Antibody Fv variants against the FKBP-type domain of trigger factor

The target is the FKBP-type PPIase domain of trigger factor from Prochlorococcus marinus.

Target sequence: GDVAVVSFEGKFTDNNSPIEGGNSDSMDIELEKGQMIPGFVEGIIGMNINDEKTVECTFPKDYPQEDARNRKAKFDIKVKDLKTRELP

Starting Fv: VH: QVQLVQSGAEVKKPGASVKVSCKASGYTFILGSIHWVRQAPGQGLEWMGRIYPKKDTTKYAPRLQDRVTMTRDTSTSTVYMELSSLRSEDTAVYYCARSDLFSMDYWGQGTTVTVSS VL: DVVMTQSPLSLPVTLGQPASISCKSSQSLQLSDGYNFLNWFQQRPGQSPRRLIYWADNRASGVPDRFSGSGSGTDFTLKISRVEAEDVGVYYCMQDLQSPYTFGQGTRLEIK

Co-folded model of the target and the binder:
Amino acid sequence: GDVAVVSFEGKFTDNNSPIEGGNSDSMDIELEKGQMIPGFVEGIIGMNINDEKTVECTFPKDYPQEDARNRKAKFDIKVKDLKTRELP
Amino acid sequence: QVQLVQSGAEVKKPGASVKVSCKASGYTFILGSIHWVRQAPGQGLEWMGRIYPKKDTTKYAPRLQDRVTMTRDTSTSTVYMELSSLRSEDTAVYYCARSDLFSMDYWGQGTTVTVSS
Amino acid sequence: DVVMTQSPLSLPVTLGQPASISCKSSQSLQLSDGYNFLNWFQQRPGQSPRRLIYWADNRASGVPDRFSGSGSGTDFTLKISRVEAEDVGVYYCMQDLQSPYTFGQGTRLEIK
């Protein structure tokens, strides 16, 4: 499946505070199977290399990080690369 | 590039304490949590706890909570793990690891702590 | 504590052949929205662990396509489609849904 290489910065929308672990300067995300915060992968489908987009998500009520549960977040995402992975 | 560099090997007697350092670079230190995981010789991995440097908040494995303390120094981008009242079963390689939203993505080189009588 | 049980514990494999490792948890690792907090790590001889898979089936950056994860709830599998010499090491599953985070016992993969 296709892979997006992204950078992102995440903040909670209610107080603009950074999300624990919610920043990355490079992460490979499989677009077909990317199990992320609901809406995150869906938000980056269709983006091109060097596109930037702010994606809004809501953390699930049972998310392991207690201070994130039920909170709305915004992620500023930049697509750094798009790759097609080959199967062996 | 993210890098975690740990302090050198330690030899300790039972009853002593050990303090292992983990210096982070290549990312915004206060926004990434640091976990500690140990591995006794020939054994598997045991999670000890984690520290979130921005809030200086910790969570420890219940088995170790009476003996482990994790601290950080934001001016040096360094996390410390101190384990007190050492026993021979604490002989292990101690790893620090940064976590992102998902799990531990970058690991230090490990610090061997030997507790011998 | 959530108990993580791997099988097999020792896995001799011929180069170029597939390998499969099972991991079972004593409690469900699945969130209400369907995501599973199950991770796979590789530890090559003499090295620190390396993340392979997060959230059951997402490959980490830099991990070859021959590695894949699957499963949900309490039953999970790591597969290597064609084992290479560099794949020798110990593979651990780990749950990070519930503190304390816990690892399986490890599966030692060796070339026979």
């Amino acid at each position: 499946g296709d892979v997006a290489v992204v950078s992102f910065e995440g903040k909670f929308t209610d107080n603009n505070s950074p999300i624990e672990g919610g920043n990355s300067d490079s992460m490979d995300i499989e677009l077909e199977k990317g199990q992320m915060i609901p809406g995150f992968v869906e938000g980056i489908i269709g983006m091109n290399i060097n596109d930037e987009k702010t994606v809004e998500c809501t953390f699930p009520k049972d998310y392991p990080q207690e201070d994130a549960r039920n909170r709305k977040a915004k992620f500023d995402i930049k697509v750094k690369d798009l790759k097609t992975r080959e199967l062996p | 590039q993210v890098q975690l560099v740990q302090s050198g090997a330690e030899v300790k007697k039972p009853g002593a304490s050990v303090k292992v350092s983990c210096k982070a670079s290549g990312y915004t230190f206060i926004l990434g949590s640091i976990h500690w995981v140990r591995q006794a010789p020939g054994q598997g991995l045991e999670w000890m706890g984690r520290i979130y440097p921005k809030k200086d908040t910790t969570k420890y494995a219940p088995r170790l909570q009476d003996r482990v303390t994790m601290t950080r120094d934001t001016s040096t981008s360094t996390v410390y793990m101190e384990l007190s009242s050492l026993r021979s079963e604490d002989t292990a390689v101690y790893y620090c690891a940064r976590s992102d939203l998902f799990s531990m993505d970058y690991w230090g080189q490990g610090t061997t702590v030997t507790v011998s009588s | 504590d959530v108990v993580m049980t791997q099988s097999p514990l020792s896995l001799p494999v011929t180069l170029g052949q597939p390998a499969s490792i099972s991991c079972k948890s004593s409690q469900s690792l699945q969130l209400s929205d369907g995501y599973n907090f199950l991770n796979w790590f590789q530890q090559r001889p003499g090295q620190s662990p390396r993340r392979l898979i997060y959230w059951a089936d997402n490959r980490a950056s830099g991990v070859p396509d021959r590695f894949s994860g699957s499963g949900s709830g309490t039953d999970f599998t790591l597969k290597i489609s064609r084992v290479e010499a560099e794949d020798v090491g110990v593979y651990y599953c780990m749950q990070d849904l519930q503190s304390p985070y816990t690892f399986g016992q490890g599966t030692r993969l060796e070339i026979k």

All structures and outcomes described here are computed predictions, plausible but untested by experiment.

The first round makes the replacement L:L31Y in CDR-L1 (H: and L: mark the binder's heavy and light chains, target residues have no prefix, and each chain is numbered sequentially). It is expected to hurt badly. The leucine rests against D62 and Y63, whereas the tyrosine variant cannot be placed reliably on the target. The larger ring may not fit against this loop.

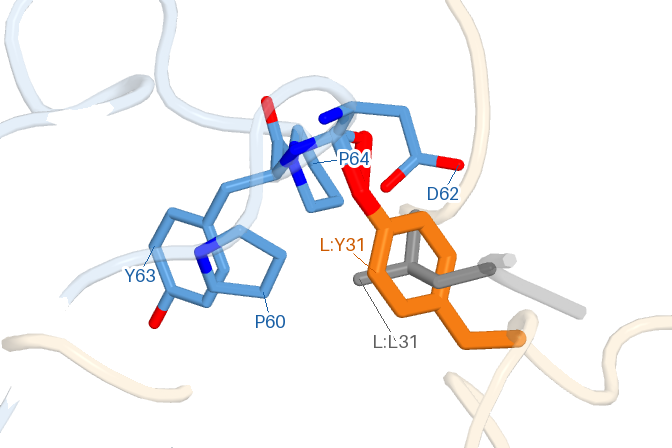
L:L31Y beside P60, D62, Y63 and P64, with the old side chain in gray, the new one in orange and target residues in blue. Only one of the repeated predictions is pictured each time, with dashes for its possible hydrogen bonds; the discussion ignores those that don't recur across predictions.

L:R59K, in CDR-L2, is expected to make little difference. The arginine forms a salt bridge with E30 but also lies near the positive R85, while the lysine hardly reaches E30. The bridge seems to be worth little, perhaps because nearby repulsion offsets it.

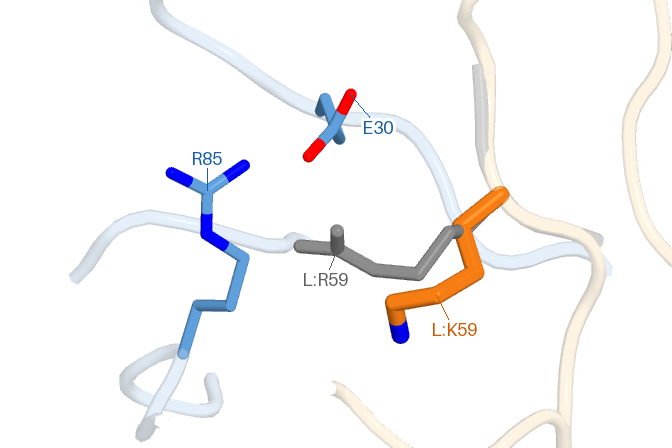
L:R59K with target residues E30 and R85.

With H:R50H in CDR-H2, the Fv is expected to be a much weaker binder. The arginine pairs with E20, and the histidine variant has no dependable binding mode. Shorter and mostly uncharged, histidine is probably a poor partner for this carboxylate.

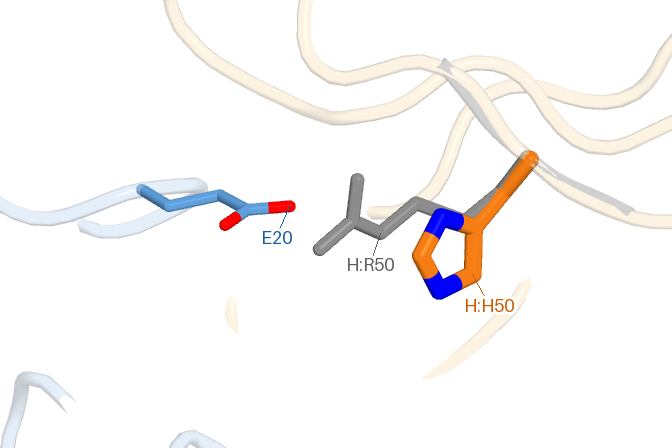
H:R50H near E20, with the variant laid onto the earlier design's pose.

In CDR-H3, H:D100Y is expected to hurt severely. The aspartate only brushes G21 and M27, so there is little direct contact to lose, yet with tyrosine the arrangement of the complex becomes uncertain. Crowding by the bulky ring is a plausible cause.

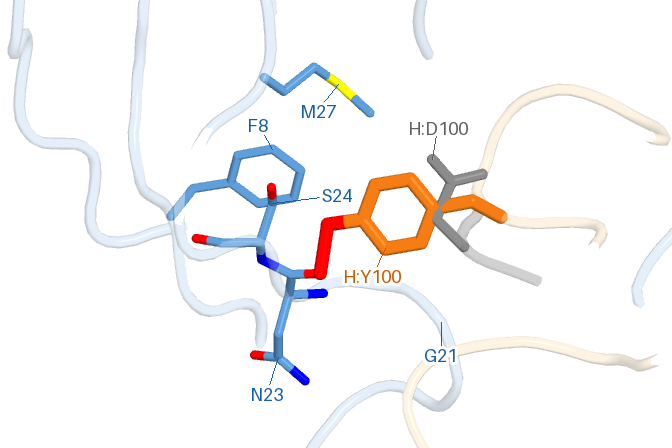
H:D100Y among F8, G21, N23, S24 and M27.

The next round tries H:L31K in CDR-H1, and a far weaker binder is expected. The leucine lies against P18 and N23, and its backbone hydrogen-bonds to that of G21. The lysine variant has no trustworthy placement, which suggests that a flexible, charged side chain cannot supply the same packing.

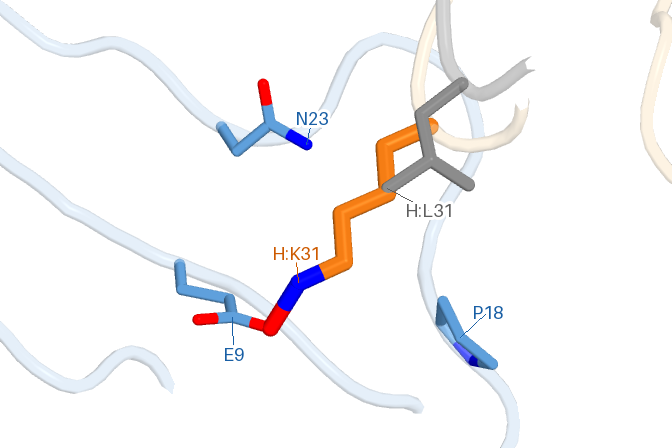
H:L31K with E9, P18 and N23.

L:S61T, in CDR-L2, is expected to be neutral. Threonine keeps serine's packing against D28 and its hydrogen bond to that residue's backbone, but loses the bond to the carboxylate. New backbone contacts elsewhere, from L:Y35 to I37 and from L:D57 to Q35, may compensate.

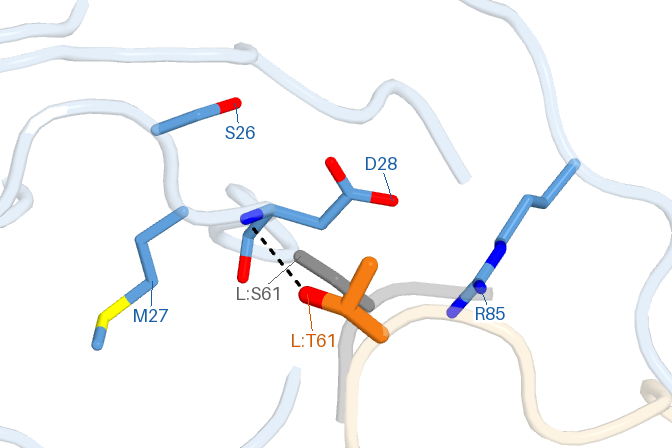
L:S61T next to S26, M27, D28 and R85.

In the same loop, L:W55T is expected to leave binding about where it was. Tryptophan covers Q35, M36, I37 and Y63, and threonine exchanges all of this for a hydrogen bond to the Q35 backbone. Meanwhile L:Y54 takes over from L:S61 in bonding to the D28 backbone. The contacts do not fully explain why so much packing can be spared.

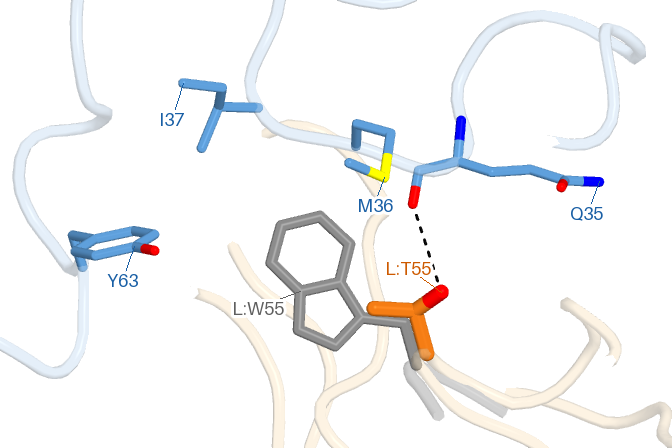
L:W55T facing Q35, M36, I37 and Y63.

L:S61K is expected neither to help nor to hurt. Lysine stays against D28 but hydrogen-bonds to S26 instead, and H:L101 gains contact with F8. This stretch of the target appears to accept several polar partners. The starting design remains the current lead.

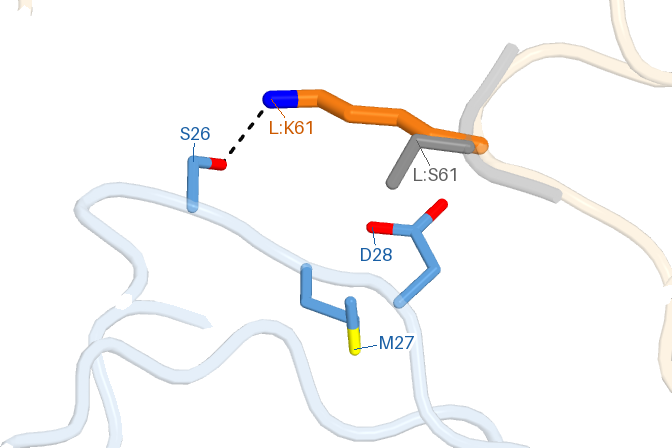
L:S61K alongside S26, M27 and D28.

Back in CDR-L1, L:Y35M is expected to help, and the variant becomes the current lead. Tyrosine touches Q35, M36 and P38 and hydrogen-bonds to the M36 backbone. Methionine gives up that bond and settles among M36, P60 and Y63, while L:N36 gains a hydrogen bond to Q35 and L:D57 packs against the same glutamine. A flexible, nonpolar side chain may suit this hydrophobic patch better and let its neighbours approach.

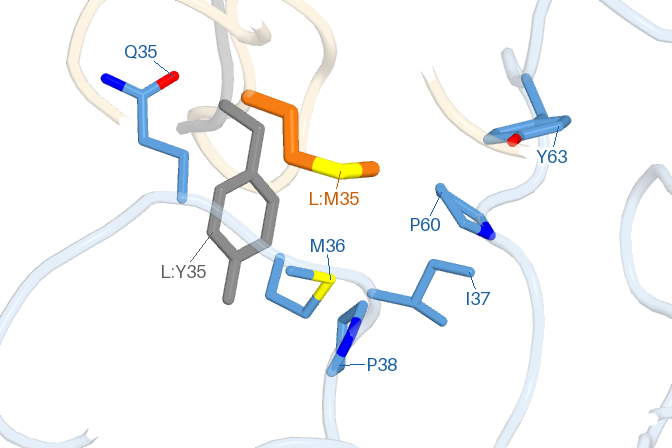
L:Y35M with Q35, M36, I37, P38, P60 and Y63.

Adding L:D33E in the same loop gives what is expected to be a stronger binder, and it is carried forward with L:Y35M. Both the aspartate and the glutamate lie against P38 and P60, with no salt bridge. Nearby, L:L31 gains contact with P60 and L:W55 with Y63, while L:M35 loses Y63. The longer side chain may reseat the loop, although its own contacts offer no clear explanation.

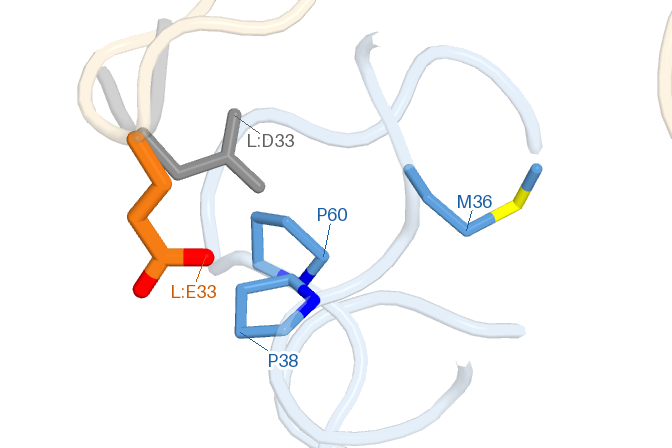
L:D33E near M36, P38 and P60.

The following round places H:G32H in CDR-H1. It is expected to help, and it joins the current lead. Glycine makes no lasting contact, whereas histidine lies against G21 and N23 and hydrogen-bonds to N23. H:L101 shifts its packing from G21 to G22. The gain probably comes from filling vacant space beside a glycine-rich target loop, whose exposed backbone a flat ring can approach closely.

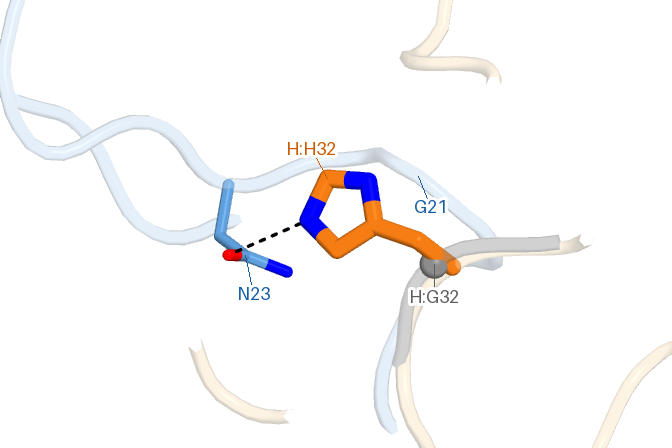
H:G32H beside G21 and N23.

At the same position, H:H32F is expected to bind about as well as the current lead. Phenylalanine retains the packing against G21 and N23 without the hydrogen bond, suggesting that the ring matters more than its polarity. Histidine stays.

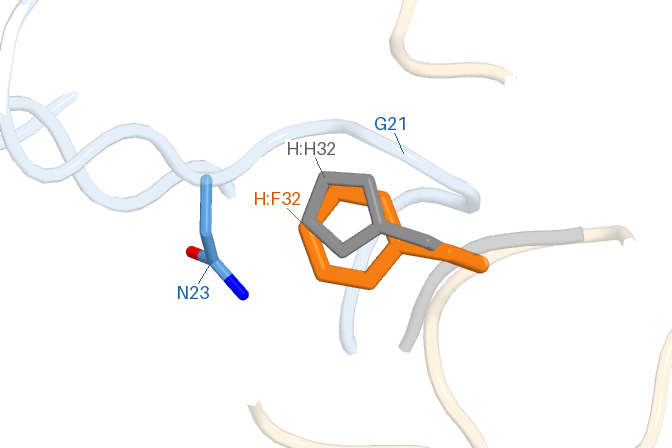
H:H32F beside G21 and N23.

No real change is expected from L:S32D in CDR-L1. Serine hydrogen-bonds to D62 through both backbone and side chain. Aspartate keeps only the backbone bond and brings a negative charge near D62. The backbone interaction may be the one that counts, with solvent screening the repulsion.

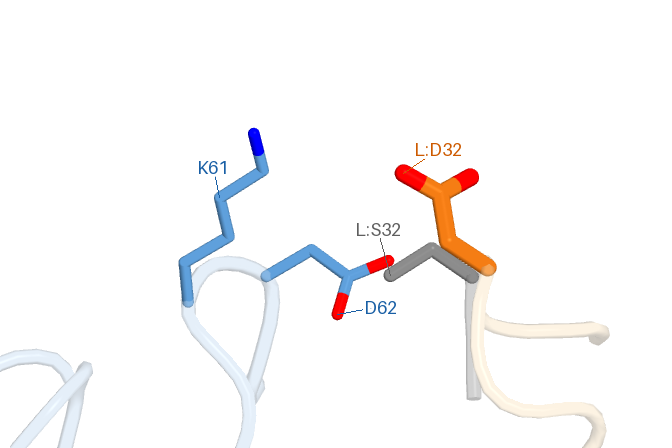
L:S32D with K61 and D62.

L:F37L, also in CDR-L1, is expected to have little effect. Phenylalanine touches Y63 and P64, while leucine reaches only P64, and L:L97 loses its contact with that proline. Gains elsewhere, including L:M35 against P38 and a hydrogen bond from H:H32 to the N23 backbone, may balance the loss.

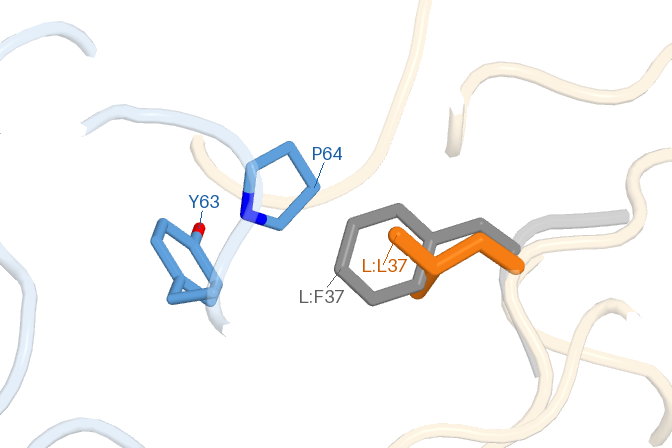
L:F37L next to Y63 and P64.

In CDR-L3, L:L97R is expected to yield neither a stronger nor a weaker binder. Leucine's contact with P64 gives way to a salt bridge with D62, and framework residue L:D65 pairs with R85. Such surface ion pairs may return little more than the cost of stripping water from their charges.

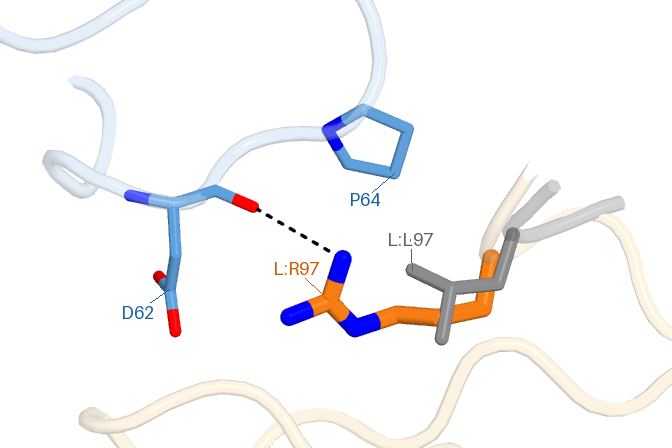
L:L97R with D62 and P64.

Returning to CDR-H3, H:D100S is expected to be neutral. Serine packs against G21, which aspartate only grazes. H:L101 and H:F102 gain contacts with I19 and F8 respectively, while L:E33 loses P38 and L:W55 loses Y63. Taken with the tyrosine variant, this suggests that small size matters more here than negative charge.

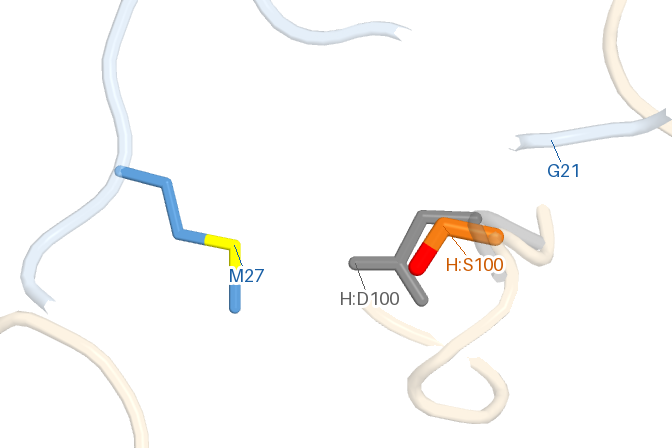
H:D100S near G21 and M27.

Next door, H:S99F is expected to leave binding essentially unchanged. Neither serine nor phenylalanine does more than skim G21, and packing against N23 passes from H:H32 to H:L31. The added ring apparently finds no useful target surface, and it is not kept.

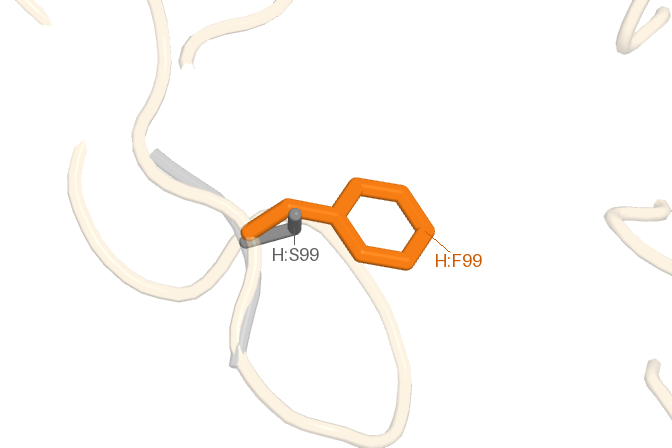
H:S99F, with no target residue close enough to be drawn.

The best design overall carries L:Y35M/L:D33E/H:G32H. It is expected to be a much stronger binder than the start, and its interface is predicted with confidence.

Final Fv: VH: QVQLVQSGAEVKKPGASVKVSCKASGYTFILHSIHWVRQAPGQGLEWMGRIYPKKDTTKYAPRLQDRVTMTRDTSTSTVYMELSSLRSEDTAVYYCARSDLFSMDYWGQGTTVTVSS VL: DVVMTQSPLSLPVTLGQPASISCKSSQSLQLSEGMNFLNWFQQRPGQSPRRLIYWADNRASGVPDRFSGSGSGTDFTLKISRVEAEDVGVYYCMQDLQSPYTFGQGTRLEIK

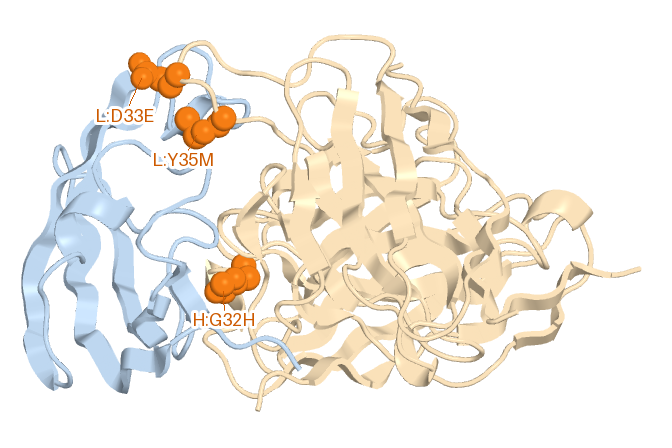
The whole final complex, with the target in pale blue, the binder in pale orange and side chains that differ from the start as orange spheres.

The predictions favor a binder that fits closely against the target's loops. Along P18 to N23, they favor leucine at H:31, a ring such as histidine or phenylalanine at H:32, and a small residue at H:100, with H:L31 and H:L101 bonding backbone to backbone with G21. Arginine is preferred to histidine at H:50, although its initial salt bridge with E20 is not among the final contacts. Across M36 to P38 and P60 to P64, they favor leucine at L:31, glutamate over aspartate at L:33, and flexible, nonpolar methionine over tyrosine at L:35. H:L101 and H:F102 add hydrophobic packing, though neither has been varied.

Positions L:32, L:37, L:55, L:59, L:61, L:97 and H:99 tolerate the single replacements tried, and extra salt bridges bring no predicted gain. The changes to avoid are a bulky tyrosine at L:31 or H:100, a charged lysine at H:31, and histidine at H:50.